The chemical problem at this site was how to bind a surface where acidic side chains, arginines and exposed hydrophobic groups lie close together, so that a charge suited to one spot may be repelled at the next. The target was a bacterial ADP-ribosylation/crystallin J1 protein, and the binder was an antibody Fv. All structures and binding effects here were computed, and none was tested experimentally.

Target sequence: MTAIRPKTTVLYRPIGRKELDLIAESGFLAFPPRLPGQPIFYPVLNESYATQIARDWNTNDAASGFVGFVTRFRVRSAFLARYEVKTVGGSAHQEYWIPAEDLDEFNQNLDGPIEVIAEFLPRGRSA

Starting Fv: VH: QVQLQESGPGLVAPSQSLSITCTVSGFSMTIYGVNWVRQPPGKGLEWLGMIGLKGTTKYNSALKSRLSISKDNSKSQVFLKMNSLHTDDTARYYCARERNAIMDYWGQGTTVTVSS VL: DIVLTQSPASLSASVGETVTITCRASGNIRNMLAWYQQKQGKSPQLLVYYADRLADGVPSRFSGSGSGTQYSLKINSLQPDDFGSYYCQHSYKGSTFGGGTKLEIK

A model of the two together, with the target as the first chain:
């Protein structure tokens, strides 16, 4: 007999090396706490948007280690109902703004692993 | 395209040590871990251990005293060593890419026979 | 360590039938359970992960279900290519395979 599971929303997040390492340490079950001065956690609704950031921004960012990864994960829709979807820039650029103080609760509402679905490395480098 | 290939000695005497090399391509071992799994003839799968993207190892508790897993990221190779071999260690040995705590790509395996 | 018990150990079925294979864990594994298929002479292949998520390229007639300590793999409308062995595997605080289920043509 199959258990009934809550409805979930698929979200994405572009990340760098340090965040990947911390996610891996959690067993791919949690995002790390925000750094000081980072009051908002930004999961995005569009895979193409996350891909653009990972490929184009993270690969040029020293804090990211000059690499980008796209993560995909599911979050209980009832939890997300507390927040509005924000459109930033073009209409395919949708995200949630999750306060840093809510990130522990956000992690408790993840359904399943945080999946790495794409990776972008610097040109001319071995991984 | 993701590929893994095991290379081992074929035949090994009891009490000696086993060394198997897994050569990988199409992915970086700084991003994905690698598992080792074996299968004795006609029997099921047995997890041996793994090495993570940062080099941390985990082992099957029943075999931990005899196992060592290491890797060389620059050569795209993972190494399995097993000491104090018994005839019960005869099996097909696989390496498999770890993605999100599961094994999504497997090598074809290499057969090791432990016999005097 | 968590032990996985698969049932049945072997199963005979005809093409077109629907079969269910079960995997019971000795403790709660929080849906961190995968199913693998192994055809004779071949390497295992991932079918299902996180209890009910189908791996890429796996036909939709395969489905996984369960939570806590009880999990199942269901195969609807068996095809000739589905015969072989099936293994569950957990990844909660370590890793272990179940004993396997051999699915044979009737």
């Amino acid at each position: 007999m199959t258990a009934i599971r809550p409805k979930t929303t698929v979200l994405y997040r572009p990340i760098g090396r340090k965040e990947l390492d911390l996610i891996a340490e959690s067993g791919f079950l949690a995002f790390p706490p925000r750094l000081p001065g980072q009051p908002i956690f930004y999961p995005v609704l569009n895979e193409s948007y996350a891909t653009q950031i990972a490929r184009d921004w993270n690969t040029n960012d020293a804090a990211s280690g000059f690499v980008g990864f796209v993560t995909r994960f599911r979050v209980r829709s009832a939890f997300l109902a507390r927040y509005e979807v924000k459109t930033v820039g073009g209409s395919a650029h949708q995200e949630y703004w999750i306060p840093a103080e809510d990130l522990d609760e956000f992690n408790q509402n993840l359904d399943g692993p945080i999946e790495v679905i794409a990776e972008f490395l610097p040109r001319g480098r071995s991984a | 395209q993701v590929q893994l290939q095991e290379s081992g000695p074929g035949l090994v005497a009891p009490s000696q040590s086993l060394s198997i090399t897994c050569t990988v391509s199409g992915f970086s071992m700084t991003i994905y871990g690698v598992n080792w799994v074996r299968q004795p003839p006609g029997k099921g799968l047995e997890w041996l251990g793994m090495i993570g993207l940062k080099g941390t190892t985990k082992y099957n508790s029943a075999l931990k005293s005899r196992l060592s897993i290491s890797k060389d990221n620059s050569k795209s190779q993972v190494f399995l060593k097993m000491n104090s071999l018994h005839t019960d260690d005869t099996a097909r040995y696989y390496c498999a890419r770890e993605r999100n705590a599961i094994m999504d790509y497997w090598g074809q395996g290499t057969t090791v026979t432990v016999s005097s | 360590d968590i032990v996985l018990t698969q049932s049945p150990a072997s199963l005979s079925a005809s093409v077109g039938e629907t079969v269910t294979i079960t995997c019971r864990a000795s403790g709660n594994i929080r849906n961190m359970l995968a199913w693998y298929q192994q055809k004779q002479g071949k390497s295992p292949q991932l079918l299902v992960y996180y209890a009910d998520r189908l791996a890429d390229g796996v036909p939709s007639r395969f489905s996984g279900s369960g939570s806590g300590t009880q999990y199942s793999l269901k195969i609807n409308s068996l095809q000739p290519d589905d015969f072989g062995s099936y293994y569950c595997q957990h990844s909660y605080k370590g890793s272990t395979f179940g004993g396997g289920t051999k699915l044979e043509i009737k």

Numbering runs sequentially along each chain. Antibody residues are marked heavy or light, and "the parent sequence" means the best design up to that point.

## Trial 1: heavy R99->Y

My read on heavy R99->Y was a probable loss in predicted affinity. This CDR-H3 arginine had hydrogen-bonded to the backbone of target V116, and with tyrosine the complex could not be modelled reliably. A rigid, neutral ring may be a poor substitute for a flexible, charged donor. The starting design remained the parent sequence.

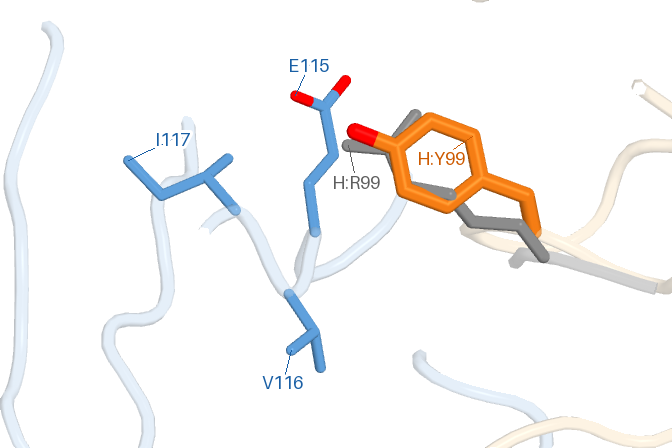
Heavy R99->Y beside target E115, V116 and I117, with the old side chain gray, the new one orange and target residues blue. Dashes in these pictures mark polar contacts in a single prediction; some don't hold up in repeat predictions, and the text doesn't count them.

## Trial 2: heavy Y32->I, light Y50->K

This double mutant was predicted to be strongly affinity-reducing. Heavy Y32 in CDR-H1 had hydrogen-bonded to target E119, while light Y50 in CDR-L2 lay against target D111, G112 and P113 and bonded to the G112 backbone. No dependable binding geometry emerged, and the blame could not be divided. Both edits were dropped.

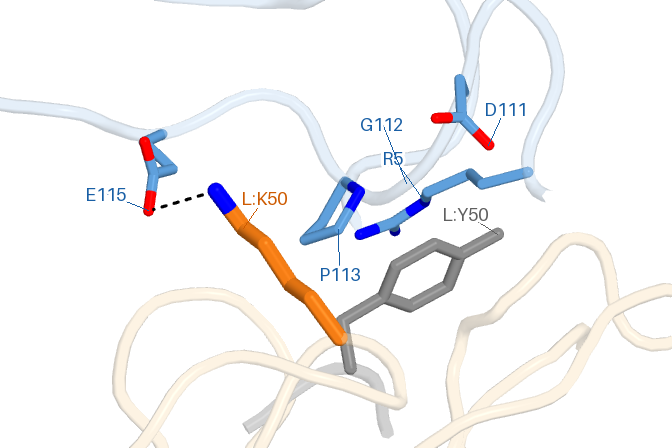
Light Y50->K with target R5, D111, G112, P113 and E115.

## Trial 3: heavy Y32->D

Heavy Y32->D was computed to be favorable for binding. The aspartate gave up the tyrosine's bond to target E119 and found no lasting partner, so its own contacts did not explain the gain.

Elsewhere, heavy L53 reached target D21, heavy N100 reached target V116, and light R30 bonded to the target L29 backbone. Light Y50 and R53 lost backbone hydrogen bonds, but light R53 also moved clear of the similarly charged target R5. Removing the ring may have let the Fv settle differently. This became the parent sequence.

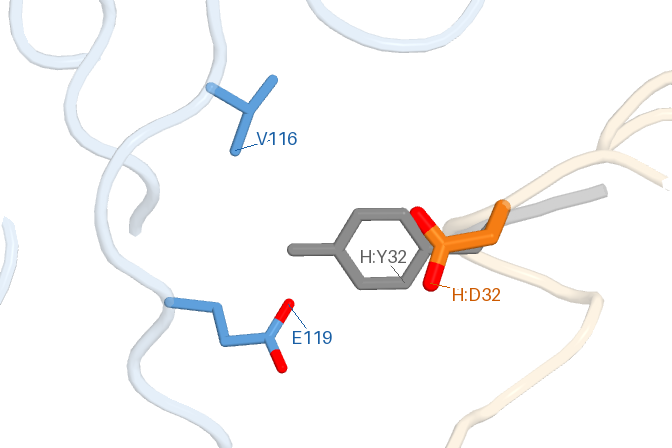
Heavy Y32->D with target V116 and E119.

## Trial 4: heavy K54->V

Predicted binding improved greatly after heavy K54->V. In CDR-H2, the lysine had touched target D21 without forming a salt bridge, whereas valine rested against both D21 and E25 on that helix. Heavy T56 gained a hydrogen bond to target E25, and light R30 added a bond to the target N107 backbone and contact with L110.

A compact side chain probably seated the loop better, even at the cost of a positive charge beside two acids. The edit joined the parent sequence.

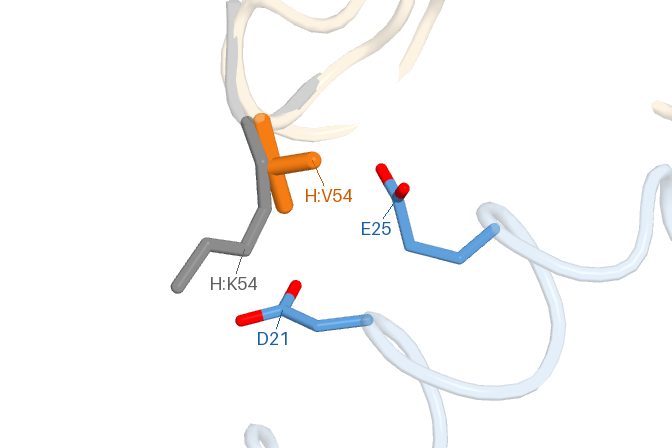
Heavy K54->V with target D21 and E25.

## Trial 5: heavy T56->A

I read heavy T56->A as a large drop in expected affinity. The CDR-H2 threonine had both touched and hydrogen-bonded to target E25, and alanine, short and without a hydroxyl, did neither. Light R30 also lost its hold on target L110 and a bond to the G112 backbone, suggesting that this small anchor steadied the wider interface. Threonine stayed.

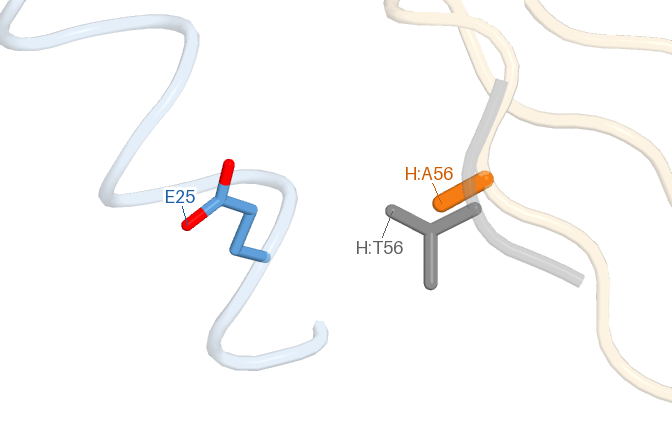
Heavy T56->A with target E25.

## Trial 6: heavy T56->I, light R53->Q

The predicted classification for this pair was affinity-reducing, and the Fv bound in a different orientation. Heavy I56 had no bond to target E25 and only grazed E119. In CDR-L2, light R53 had formed a salt bridge with target E115 despite lying near R72 and R74, while glutamine made no persistent contact. Either lost polar interaction could have mattered, and neither edit was kept.

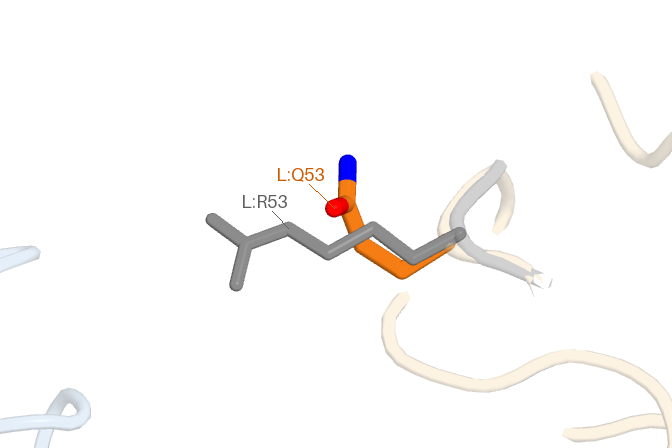
Light R53->Q, with the old binder overlaid on the new pose and no target residue near enough to draw.

## Trial 7: heavy N100->L, light R30->L

Together, these edits were modelled as very unfavorable. Heavy N100 in CDR-H3 had lain against target E115 and V116, bonding to the V116 backbone. Light R30 in CDR-L1 had bonded to the backbones of target L29, N107 and G112 and touched L29 and L110. Leucine side chains cannot hydrogen-bond, which may be why no reliable complex emerged, though the two effects were not separated. The parent sequence stood.

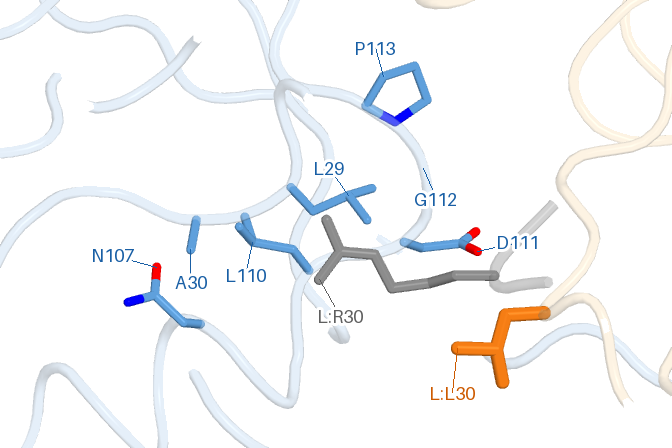
Light R30->L with target L29, A30, N107, L110, D111, G112 and P113.

## Trial 8: light D52->R

Computed binding deteriorated sharply after light D52->R. This CDR-L2 aspartate had formed a salt bridge with target R5. The arginine found no stable partner, and the Fv adopted another orientation, plausibly because charge reversal turned attraction into repulsion. Aspartate was retained.

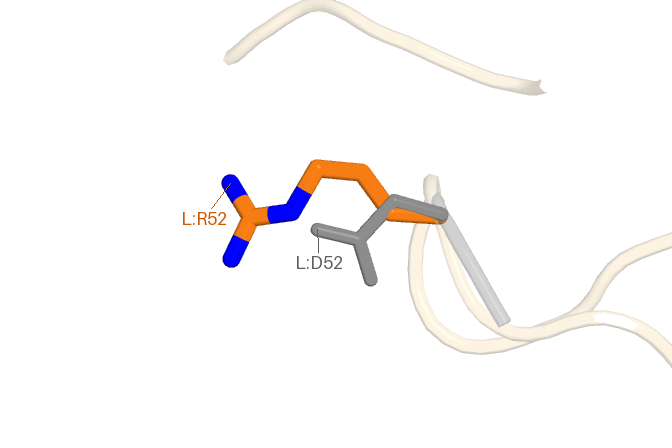
Light D52->R, with the old binder overlaid on the new pose and no target residue within drawing range.

## Trial 9: heavy T30->E

My read on heavy T30->E was probably no real difference in predicted affinity. Both residues hydrogen-bonded to target R17 through their own CDR-H1 backbone, which likely made the side chain secondary. Glutamate formed no salt bridge with that arginine, and the parent sequence kept threonine.

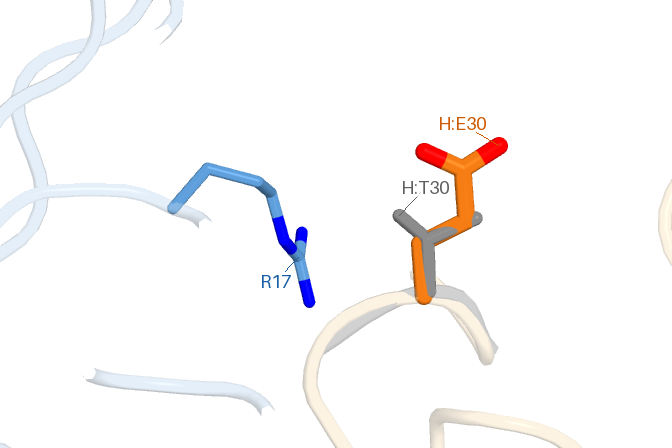
Heavy T30->E with target R17.

## Trial 10: heavy N100->F, light R30->Q

This mutant fell in the affinity-reducing class by prediction. Heavy F100 touched target P113 and E115 but lacked the V116 backbone bond, and light Q30 held none of the arginine's contacts.

As the Fv shifted, light Y49 and Y50 gained hydrogen bonds to target E115 and G112 respectively, while light N31 lost target D111 and light M32 lost target G112 and P113. The exchange apparently fell short, though neither edit could be singled out. Both were discarded.

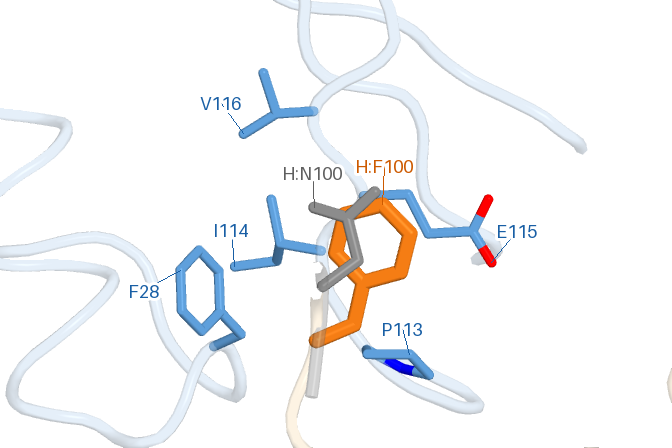
Heavy N100->F with target F28, P113, I114, E115 and V116.

## Trial 11: heavy V54->P, light Y92->T

This combination was expected to be highly unfavorable for binding. Heavy P54 kept contact with target D21 but not E25, while light T92 in CDR-L3 still touched target L29, as tyrosine had. Heavy T56 lost its bond to target E25, and heavy R99 lost the salt bridge it had by then formed with target E119. Proline may have distorted CDR-H2, but the smaller light-chain residue could equally have been responsible. Neither was carried forward.

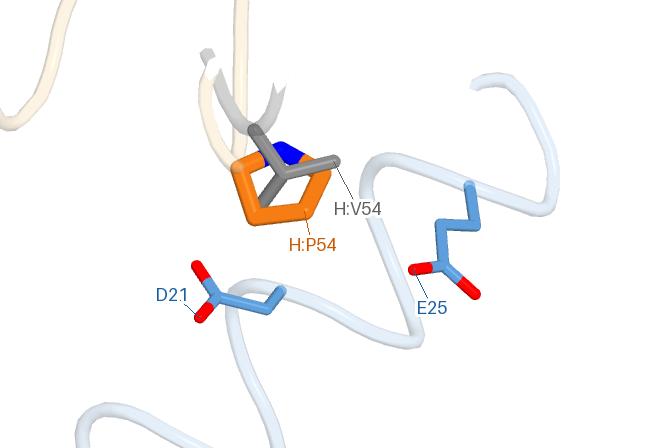
Heavy V54->P with target D21 and E25.

## Trial 12: light Y92->S

Modelled binding deteriorated substantially after light Y92->S. Serine left target L29 and only brushed G27. The bond from heavy T56 to target E25 disappeared, as did heavy N100's packing against target V116 and light R30's against target L110. Considering threonine as well, I inferred that this position benefits from a broad surface over the leucine. Tyrosine stayed.

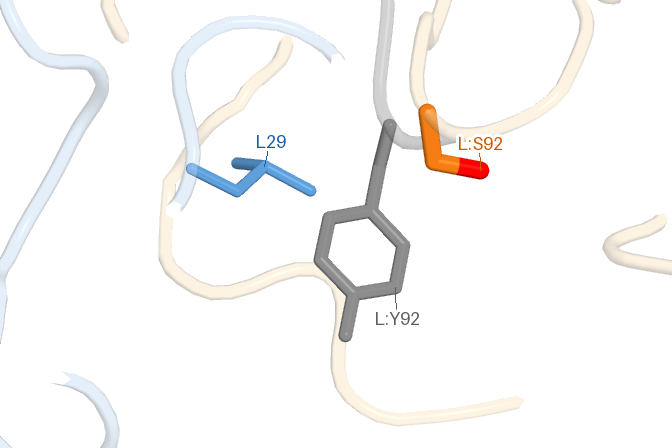
Light Y92->S with target L29.

## Trial 13: heavy L53->F

I took heavy L53->F to be a major loss in predicted affinity. This CDR-H2 leucine had sat against target D21 and A24, whereas phenylalanine met L20 and A24. Heavy T56 lost its bond to target E25, and light R30 lost interactions with target L110 and G112. The larger ring probably displaced the loop along the helix. Leucine was kept.

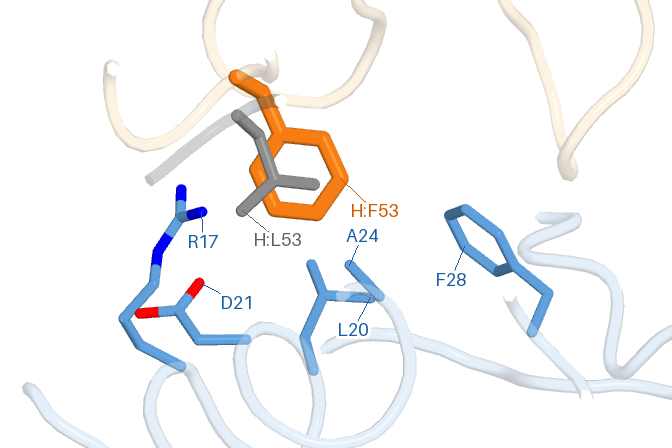
Heavy L53->F with target R17, L20, D21, A24 and F28.

## Trial 14: light R30->W

The light R30->W mutant was classed as strongly affinity-reducing in the predictions, with no trustworthy bound structure. Here the arginine was replaced on its own. Tryptophan, like leucine and glutamine, lacks the long, flexible reach and guanidinium group that presumably let arginine bridge the backbones of target L29, N107 and G112. The parent sequence was unchanged.

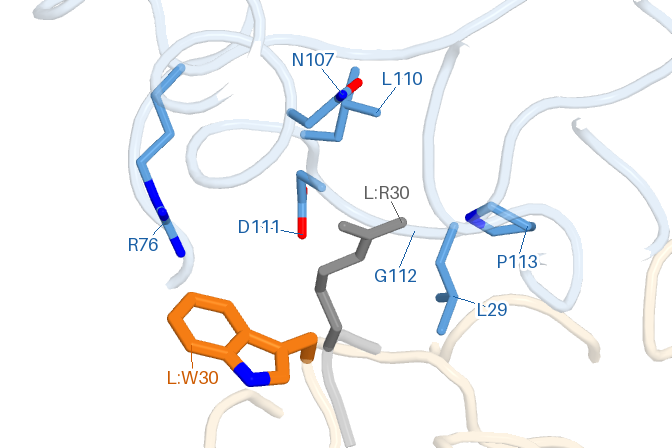
Light R30->W, overlaid on the earlier design's pose, with target L29, R76, N107, L110, D111, G112 and P113.

## Trial 15: heavy E98->D, light Y50->D

These edits were jointly computed to be unfavorable. Heavy E98 in CDR-H3 had had no regular target partner, and D98 formed a salt bridge with target R123 in a different binding orientation. Light Y50 had covered target P113 and E115 and used its backbone to bond to R5, but D50 held nothing. Trading a ring for an acid beside a glutamate may have outweighed the new bridge. Both edits were set aside.

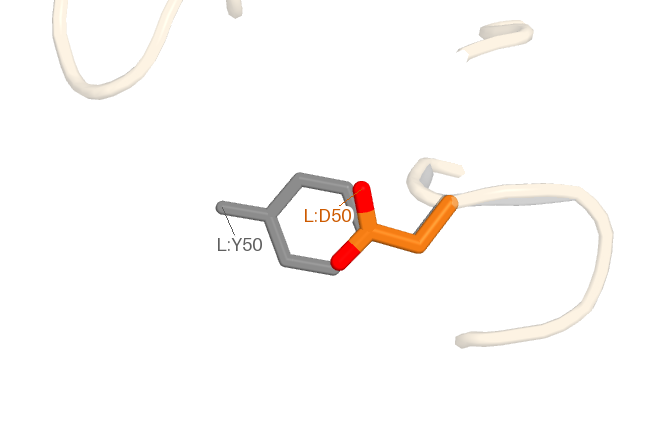
Light Y50->D, with the old binder overlaid on the new pose and no target residue close enough to show.

## Trial 16: heavy I31->L, heavy G52->N

Predicted binding improved after these two edits. In CDR-H1, heavy L31 kept the isoleucine's contact with target F69 but gave up E119. In CDR-H2, heavy N52 hydrogen-bonded to target E25, which glycine had not engaged. An extra donor suits that carboxylate, although neither edit was tried alone. Both were carried forward.

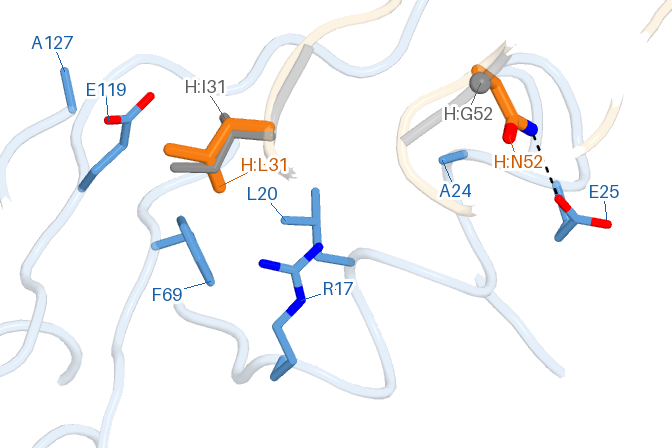
Heavy I31->L and heavy G52->N with target R17, L20, A24, E25, F69, E119 and A127.

## The resulting design

The best design combined heavy I31->L, Y32->D, G52->N and K54->V with the original light chain. It was predicted to bind far better than the start, through a confidently modelled interface.

Final Fv: VH: QVQLQESGPGLVAPSQSLSITCTVSGFSMTLDGVNWVRQPPGKGLEWLGMINLVGTTKYNSALKSRLSISKDNSKSQVFLKMNSLHTDDTARYYCARERNAIMDYWGQGTTVTVSS VL: DIVLTQSPASLSASVGETVTITCRASGNIRNMLAWYQQKQGKSPQLLVYYADRLADGVPSRFSGSGSGTQYSLKINSLQPDDFGSYYCQHSYKGSTFGGGTKLEIK

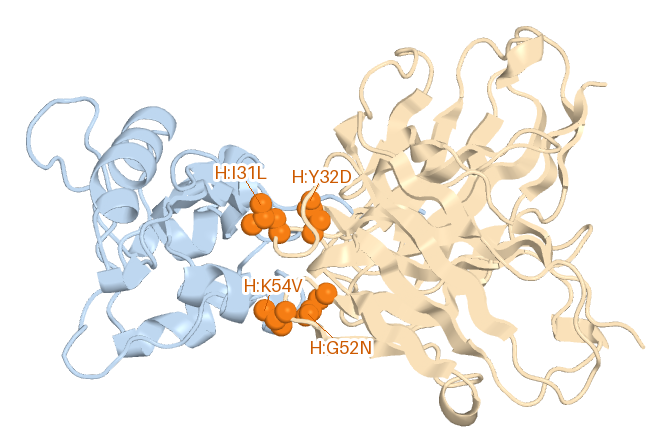
The final complex, with the target pale blue, the binder pale orange and side chains that differ from the start as orange spheres.

## What this target wants

Along the target helix bearing D21, A24 and E25, the predictions favored aliphatic side chains, heavy L53 and V54, flanked by neutral hydrogen-bond donors, heavy N52 and T56. Around target L29 and the N107 to G112 stretch, they favored light R30 for backbone bonding and light Y92 for aromatic cover. Light D52 supplied the acid for target R5, and heavy R99 the base for target E119.

Heavy L31 against target F69, heavy N100 at the target V116 backbone, light Y50 over target P113 and light R53 paired with target E115 also featured, though these positions were changed only in pairs. Heavy 32 did better with aspartate than tyrosine, for no clear local reason, and heavy 30 tolerated glutamate.

The predictions argued against aromatic replacements at heavy 53, heavy 99 or light 30, shrinking light 92, removing the heavy 56 hydroxyl, and placing a positive charge opposite target R5.